The starting design is an antibody Fv set against the helices, strands and C-terminal tail of a polymerase beta nucleotidyltransferase domain-containing protein from Cyanophyceae, possibly just one domain of it.

Target: MQSYILGARAREKVQLAQLKQRQNQGLEIAKQAAKLLRQEFGATRVILFGSMLKPHIHKNSDIDLAVWNLPKSDYFQAVGKLQGLSEFEIDLIEPDKAPAYIIEAIAQGIEI

Starting design: VH: QVQLVQSGAEVKKPGSSVKVSCKASGYTFSSYGMHWVRQAPGQGLEWIGYILLFFDLLEYNQKFKDKATITADESTNTAYMELSSLRSEDTAVYYCARANLIFAYWGQGTLVTVSS VL: DIQMTQSPSTLSASVGDRVTITCSASSSVLFLHWYQQKPGKAPKLLIYTASKLQSGVPARFSGSGSGTEFTLTISSLQPDDFATYYCHQSKYLPWTFGQGTKVEVK

Folding the sequences together gives this model.
């Protein structure tokens, strides 16, 4: 009983550490994405929001970015370049066209 | 949970400087922005700027870029704002706030009084 | 800079009154928020993104508007609601606040 309980707690610790490490990797990719959007596409602001900002992520959590001043004609090229940065799925949102529930989520995000 | 505790009130002479601190707890300090907002007596709120260490962001309201210097120390979870060349119109309460795009978490404020 | 203008600057009201405060922005903003501040205290978030009620805020508070014109409404003023109210935009740097509306006892 006691040895089984200690083993379960040890496995939970390792899983939480791995998710935290993955979250830090996601935040690093978001940093690279924001720089790319500014430098190559002329974006003026980038907001990280959604699951990457929660206390605990899931292993399938994506990177949600809102971007200011991305030309409409460049949207798909930008998405393609962002997806080339890593294995993380990156959702790129244009705030002026987003529905209200997305605007509310972006408002809880952080500028990056 | 999230707590922001600021340094105590300061009384300063014109021409001097002051450094206000804001100690944070309850979250990963380097991953969120720490903002500074001022409120002169009987006046409204003015945004000064912010620092966000993980993303290498440091931005100032142009009005304050020659007045305020914002820094942070991740090892102590403390943000600082230094005001230089103090004048009587710098008398105000200075707040730190952890922000998303909204100010949900505020420090208690630090009164800086500049008088002869 | 986006200028935020509140109206009125001061409002005298009685408990039970319906109170309406407006905020006008010099350009269209998406991220418009409302704060309450009592003397000697830090501001407290009430409403974000024009109309979303912050957790723990009484339902008598509501917000509306879009673009450049926004409204904070208190449906039935309570004694705890005598305070100063600020609108705030966070779409464009520098972030800017309205000048404030003081709601005081008639």
């Amino acid at each position: 009983m006691q040895s089984y309980i200690l083993g379960a707690r040890a496995r939970e610790k390792v899983q939480l550490a791995q998710l935290k490490q993955r979250q830090n990797q996601g935040l690093e990719i978001a940093k690279q994405a924001a720089k790319l959007l500014r430098q190559e596409f002329g974006a003026t602001r980038v907001i990280l929001f959604g699951s990457m900002l929660k206390p605990h992520i899931h292993k399938n959590s994506d990177i949600d970015l809102a971007v200011w001043n991305l030309p409409k004609s460049d949207y798909f090229q930008a998405v393609g370049k962002l997806q080339g940065l890593s294995e993380f799925e990156i959702d790129l949102i244009e705030p002026d066209k987003a529905p209200a529930y997305i605007i509310e989520a972006i408002a809880q995000g952080i500028e990056i | 949970q999230v707590q922001l505790v600021q340094s105590g009130a300061e009384v300063k002479k014109p021409g001097s400087s002051v450094k206000v601190s804001c100690k944070a707890s309850g979250y990963t300090f380097s991953s969120y922005g720490m903002h500074w907002v001022r409120q002169a007596p009987g006046q409204g709120l003015e945004w000064i700027g912010y620092i966000l260490l993980f993303f290498d962001l440091l931005e100032y309201n142009q009005k304050f870029k020659d007045k305020a210097t914002i820094t942070a120390d991740e090892s102590t979870n403390t943000a600082y704002m230094e005001l230089s060349s103090l004048r009587s119109e710098d008398t105000a309460v200075y707040y730190c706030a952890r922000a998303n795009l909204i100010f949900a978490y505020w420090g208690q404020g630090t009164l800086v009084t500049v008088s002869s | 800079d986006i200028q935020m203008t509140q109206s009125p600057s001061t409002l005298s009201a009685s408990v039970g009154d319906r109170v309406t405060i407006t905020c006008s922005a010099s350009s269209s903003v998406l991220f418009l928020h409302w704060y309450q501040q009592k003397p000697g205290k830090a501001p407290k978030l009430l409403i974000y993104t024009a109309s979303k009620l912050q957790s723990g805020v009484p339902a008598r508070f509501s917000g509306s508007g879009s673009g450049t014109e926004f409204t904070l409404t208190i449906s039935s003023l309570q004694p705890d609601d005598f305070a100063t109210y600020y609108c705030h935009q966070s779409k464009y740097l520098p972030w800017t606040f309205g000048q404030g509306t003081k709601v005081e006892v008639k």

Numbering runs sequentially along each chain. Binder residues carry VH or VL, and unlabelled residues belong to the target. CDR-H2 lies against Leu27, Lys31 and Ile112, while CDR-H3 and CDR-L1 share a hydrophobic patch around Ile106 and Ala107. CDR-L3 meets Arg45 and Trp68. Every structure and binding effect we discuss comes from computation rather than experiment.

## Trial 1

We begin with VH F54R, VH N100E and VL Y92S, and predicted binding is unchanged. In CDR-H2, VH Arg54 keeps phenylalanine's packing on Leu27, trading the Glu28 and Lys31 contacts for a hydrogen bond to Asn24. In CDR-H3, VH Glu100 touches Gln108 and Gly109 but loses asparagine's hydrogen bond. VL position 92 stays peripheral. Gains and losses may cancel.

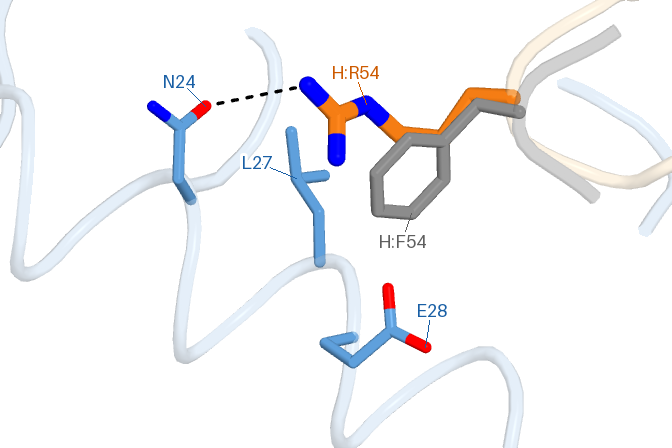
VH F54R beside Asn24, Leu27 and Glu28, with the old side chain gray, the new one orange and target residues blue. The close-ups each come from a single predicted structure, whose polar contacts are dashed; the text follows the consensus of the predictions, so the two can differ.

## Trial 2

VH T28Q, VH F54Q and VL F31I together are computed to be strongly unfavorable, with no reliable placement of the antibody. VH Thr28 only grazes the target, but VH Phe54 covers Leu27 and Glu28, and VL Phe31 spans Trp68, Ile103, Ile106 and Ala107. Removing both rings plausibly costs too much packing.

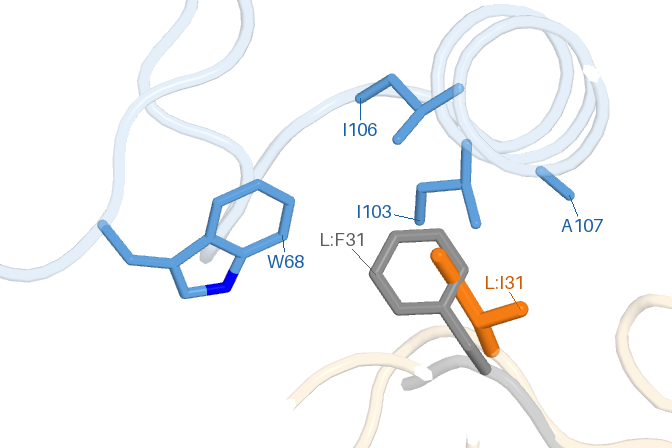
VL F31I with Trp68, Ile103, Ile106 and Ala107.

## Trial 3

With VH Y50R, L57F and L101Y, predicted binding is sharply reduced and the pose becomes uncertain. In the working design, VH Tyr50 skims Glu111, VH Leu57 rests on Ile112, and VH Leu101 nestles among Ile47, Ile106 and Ala107. Tyrosine may overfill that last site, though any of the edits could be responsible.

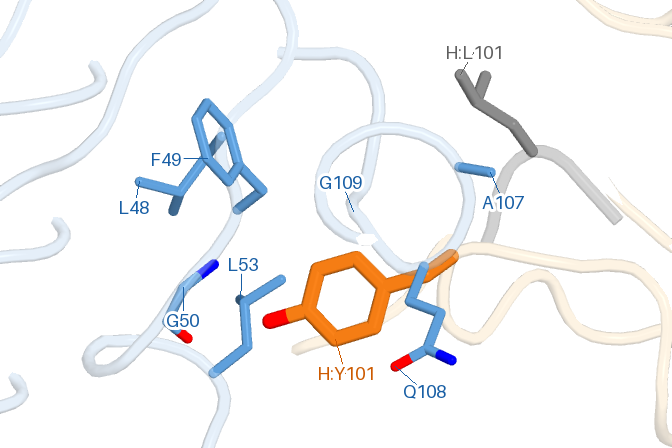
VH L101Y laid onto the earlier pose, near Leu48, Phe49, Gly50, Leu53 and Ala107 to Gly109.

## Trial 4

A single CDR-H3 edit, VH I102W, is computed to be unfavorable. Isoleucine makes only glancing contact with Ala107, and tryptophan yields no trustworthy pose. The contacts offer no explanation, although the bulky ring might distort the loop.

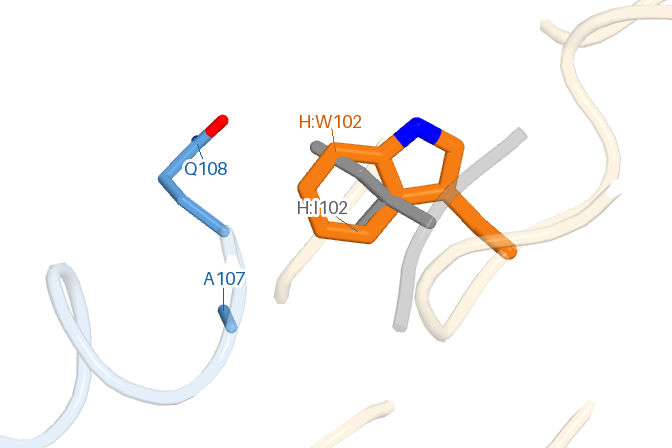
VH I102W near Ala107 and Gln108.

## Trial 5

Next comes VL W95Y in CDR-L3, and predicted binding is improved. Tryptophan hardly reaches Arg45, whereas tyrosine hydrogen-bonds to it, and a hydroxyl is a natural partner for arginine. CDR-H3 adjusts too: VH Asn100 gains contacts with Gly109 and Ile110, while VH Leu101 loses its backbone bond to Ala107. We carry this edit forward.

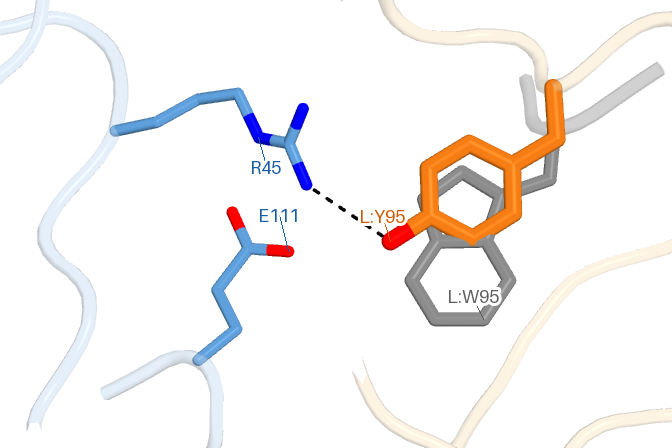
VL W95Y with Arg45 and Glu111.

## Trial 6

Combining VH F54N, VH L101F and VL Y95F leaves predicted binding greatly reduced, without a dependable pose. The edits remove the ring over Leu27, enlarge the side chain against Ile47, and delete the hydroxyl that meets Arg45. We cannot apportion the damage.

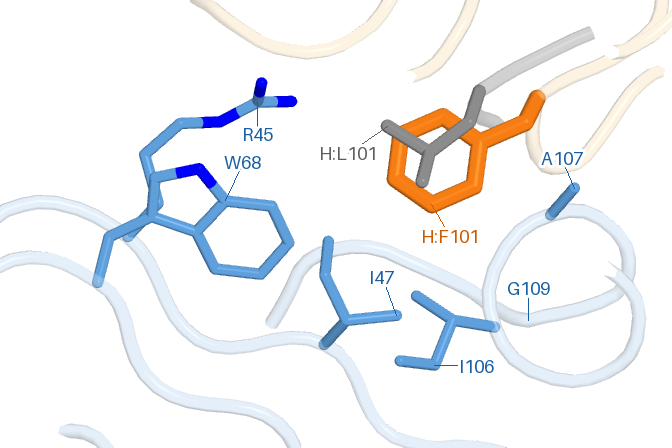
VH L101F among Arg45, Ile47, Trp68, Ile106, Ala107 and Gly109.

## Trial 7

VH L52V, VL K91Y and VL L93W are computed to be strongly favorable. In CDR-L3, VL Tyr91 gives up lysine's salt bridge to Asp96, keeps the backbone bonds to Arg45 and Trp68, and packs against Trp68. VL Trp93 replaces leucine against Arg45, offering a broad face of the kind arginine often favors. VH position 52 remains marginal, though nearby VH Tyr50 and VH Phe54 gain packing on Glu111 and Lys31, respectively. The aromatic rings are a plausible cause, but neither is tested alone. All three edits join the working design.

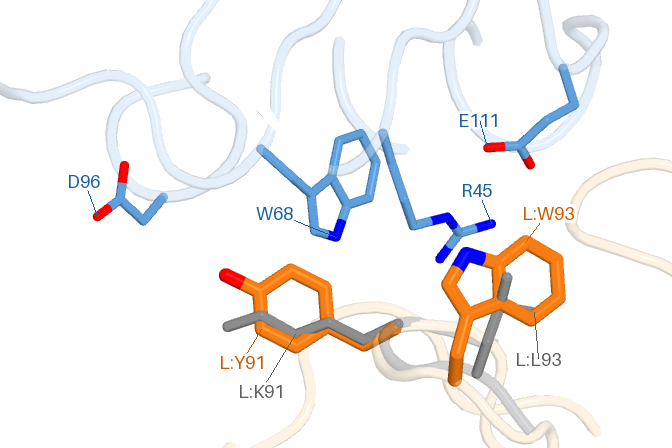
VL K91Y and L93W with Arg45, Trp68, Asp96 and Glu111.

## Trial 8

For VL F31Y in CDR-L1, predicted binding holds steady. The ring retains its hydrophobic partners and adds a hydrogen bond to the Ile103 backbone. Neighboring contacts with Asp96 and Glu104 slip away, perhaps offsetting that gain. We keep phenylalanine.

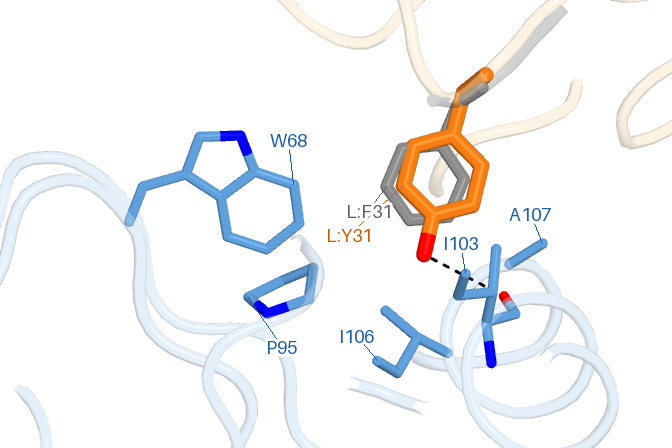
VL F31Y against Trp68, Pro95, Ile103, Ile106 and Ala107.

## Trial 9

VH F55V, VL F31E and VL Y48K prove highly unfavorable in the computation, and no convincing pose emerges. VH Phe55 had bridged Lys31, Ile110 and Ile112, and framework VL Tyr48 had touched Glu104 and bonded to Gln108. Losing these rings while placing a charge on the hydrophobic patch under VL Phe31 probably undermines both chains' footing.

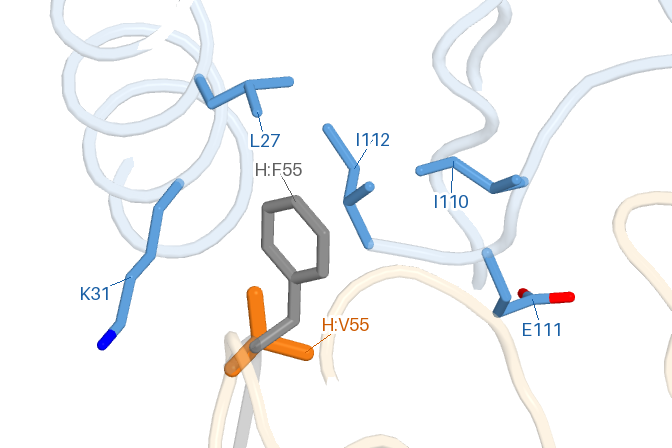
VH F55V laid onto the earlier pose, beside Leu27, Lys31 and Ile110 to Ile112.

## Trial 10

VH D56N with VL Y95T leaves predicted binding about the same. Neutralizing the CDR-H2 aspartate removes salt bridges to Lys31 and Lys35, and threonine falls short of Arg45. VH Leu101 gains packing on Trp68, but the contacts don't really explain this tolerance. Apparently those polar links are dispensable here, which cautions against crediting the gain in trial 5 solely to its hydrogen bond. Neither edit is kept.

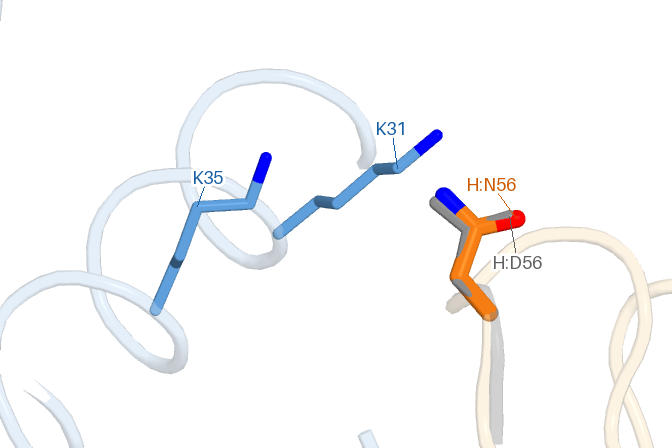
VH D56N facing Lys31 and Lys35.

## Trial 11

Under VH D56Y, N100H and L101W, predicted binding is severely reduced and the placement is unreliable. Rings replace the aspartate paired with two lysines, the asparagine bonded to the Gln108 and Gly109 backbone, and the leucine against Ile47. Every aromatic tried at VH position 101 accompanies a large loss, suggesting crowding, though always alongside other edits.

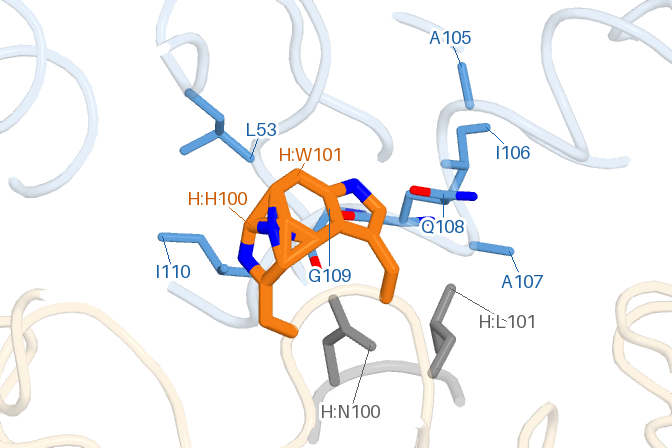
VH N100H and L101W laid onto the earlier pose, near Leu53 and Ala105 to Ile110.

## Trial 12

On its own, VH N100W is computed to be unfavorable. Tryptophan lies against Gly109 and Ile110 but forfeits asparagine's backbone hydrogen bonds. Since glutamate was tolerated in trial 1 without such bonds, bulk may be part of the cost.

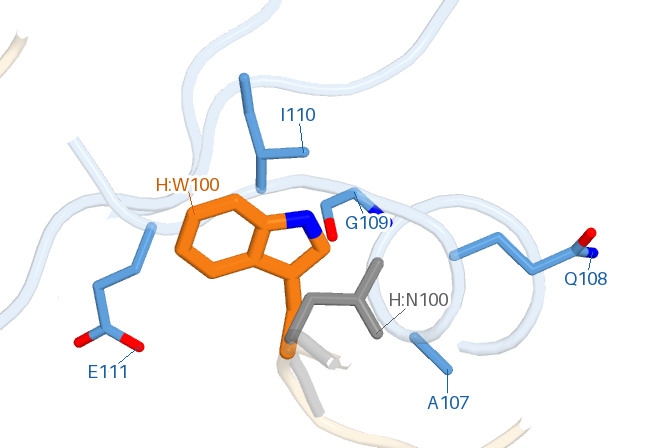
VH N100W along Ala107 to Glu111.

## Trial 13

Predicted binding is essentially unchanged by VL L30R in CDR-L1. Leucine packs on Pro95 and Asp96, while arginine bonds to their backbones and that of Ala98, and reaches Ile103. Meanwhile CDR-H3 loses contacts with Gly109 and Ile106, possibly cancelling the benefit. Leucine stays.

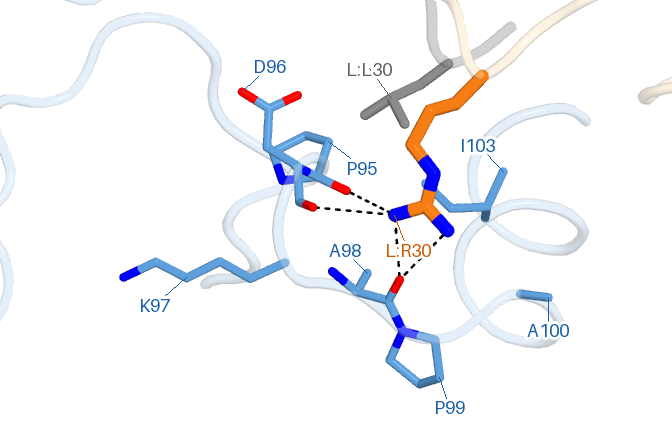
VL L30R beside Pro95 to Ala100 and Ile103.

## Trial 14

With VH S31Q and N100S, predicted binding is improved. VH Ser100 exchanges asparagine's bonds to Gln108 and Gly109 for packing on Ile110 and hydrogen bonds to both the backbone and side chain of Glu111. A small hydroxyl side chain seems to suit this tail. VH Gln31, in CDR-H1, only brushes Leu27 and Ile110, so serine is the likelier contributor, though it is not isolated. Both edits are carried forward.

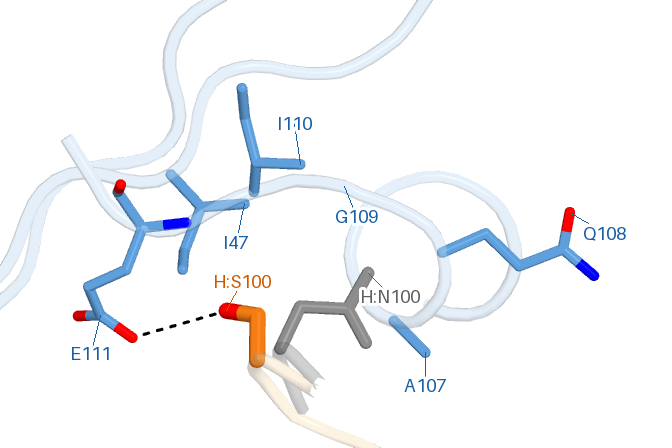
VH N100S near Ile47 and Ala107 to Glu111.

## Trial 15

Pairing VH L57V with VL Y91Q is computed to be unfavorable. The shorter valine keeps Ile112 but loses Glu111, and VH Ser100 loses its bond to the Glu111 side chain. Glutamine restores a backbone bond to Arg45 yet surrenders tyrosine's packing on Trp68. Reduced surface coverage may explain the drop.

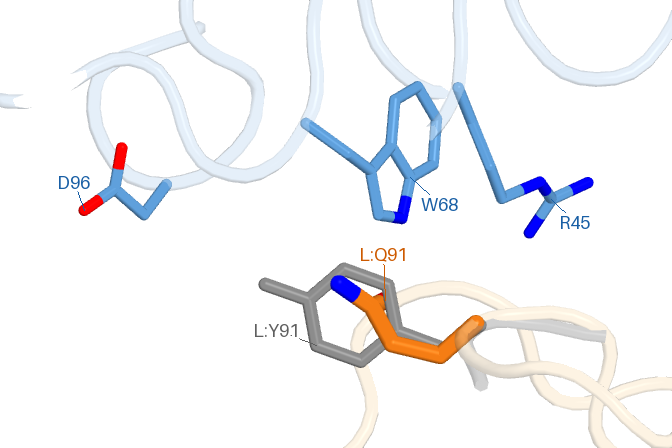
VL Y91Q with Arg45, Trp68 and Asp96.

## What the target wants

The best design comes from trial 14, with a confidently modelled interface and predicted binding greatly improved over the start. It carries VH S31Q, L52V and N100S, plus VL K91Y, L93W and W95Y.

Final design: VH: QVQLVQSGAEVKKPGSSVKVSCKASGYTFSQYGMHWVRQAPGQGLEWIGYIVLFFDLLEYNQKFKDKATITADESTNTAYMELSSLRSEDTAVYYCARASLIFAYWGQGTLVTVSS VL: DIQMTQSPSTLSASVGDRVTITCSASSSVLFLHWYQQKPGKAPKLLIYTASKLQSGVPARFSGSGSGTEFTLTISSLQPDDFATYYCHQSYYWPYTFGQGTKVEVK

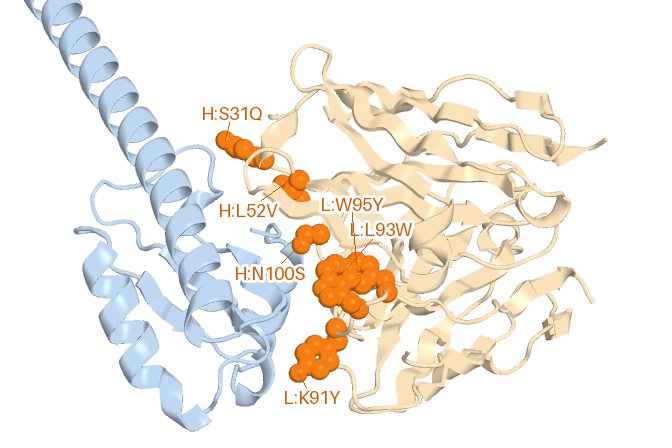
The final complex, with the target pale blue, the binder pale orange and side chains changed from the start as orange spheres.

The predictions favor covering the patch formed by Ile47, Trp68, Ile103, Ile106 and Ala107 with leucine at VH 101 and phenylalanine or tyrosine at VL 31. Around Arg45 and Trp68, they favor aromatics at VL 91 and 93, and tyrosine over tryptophan at VL 95. Along the tail, they favor a small polar residue at VH 100, flanked by VH Phe55 and VH Leu57, with VL Tyr48 meeting Gln108.

The predictions discourage tryptophan at VH 100 or 102 and, on evidence from combined edits only, aromatics at VH 101 or stripping several interface rings at once. Extra hydrogen bonds alone do not guarantee a predicted gain, and the salt bridges tested appear to matter less than well-fitted packing.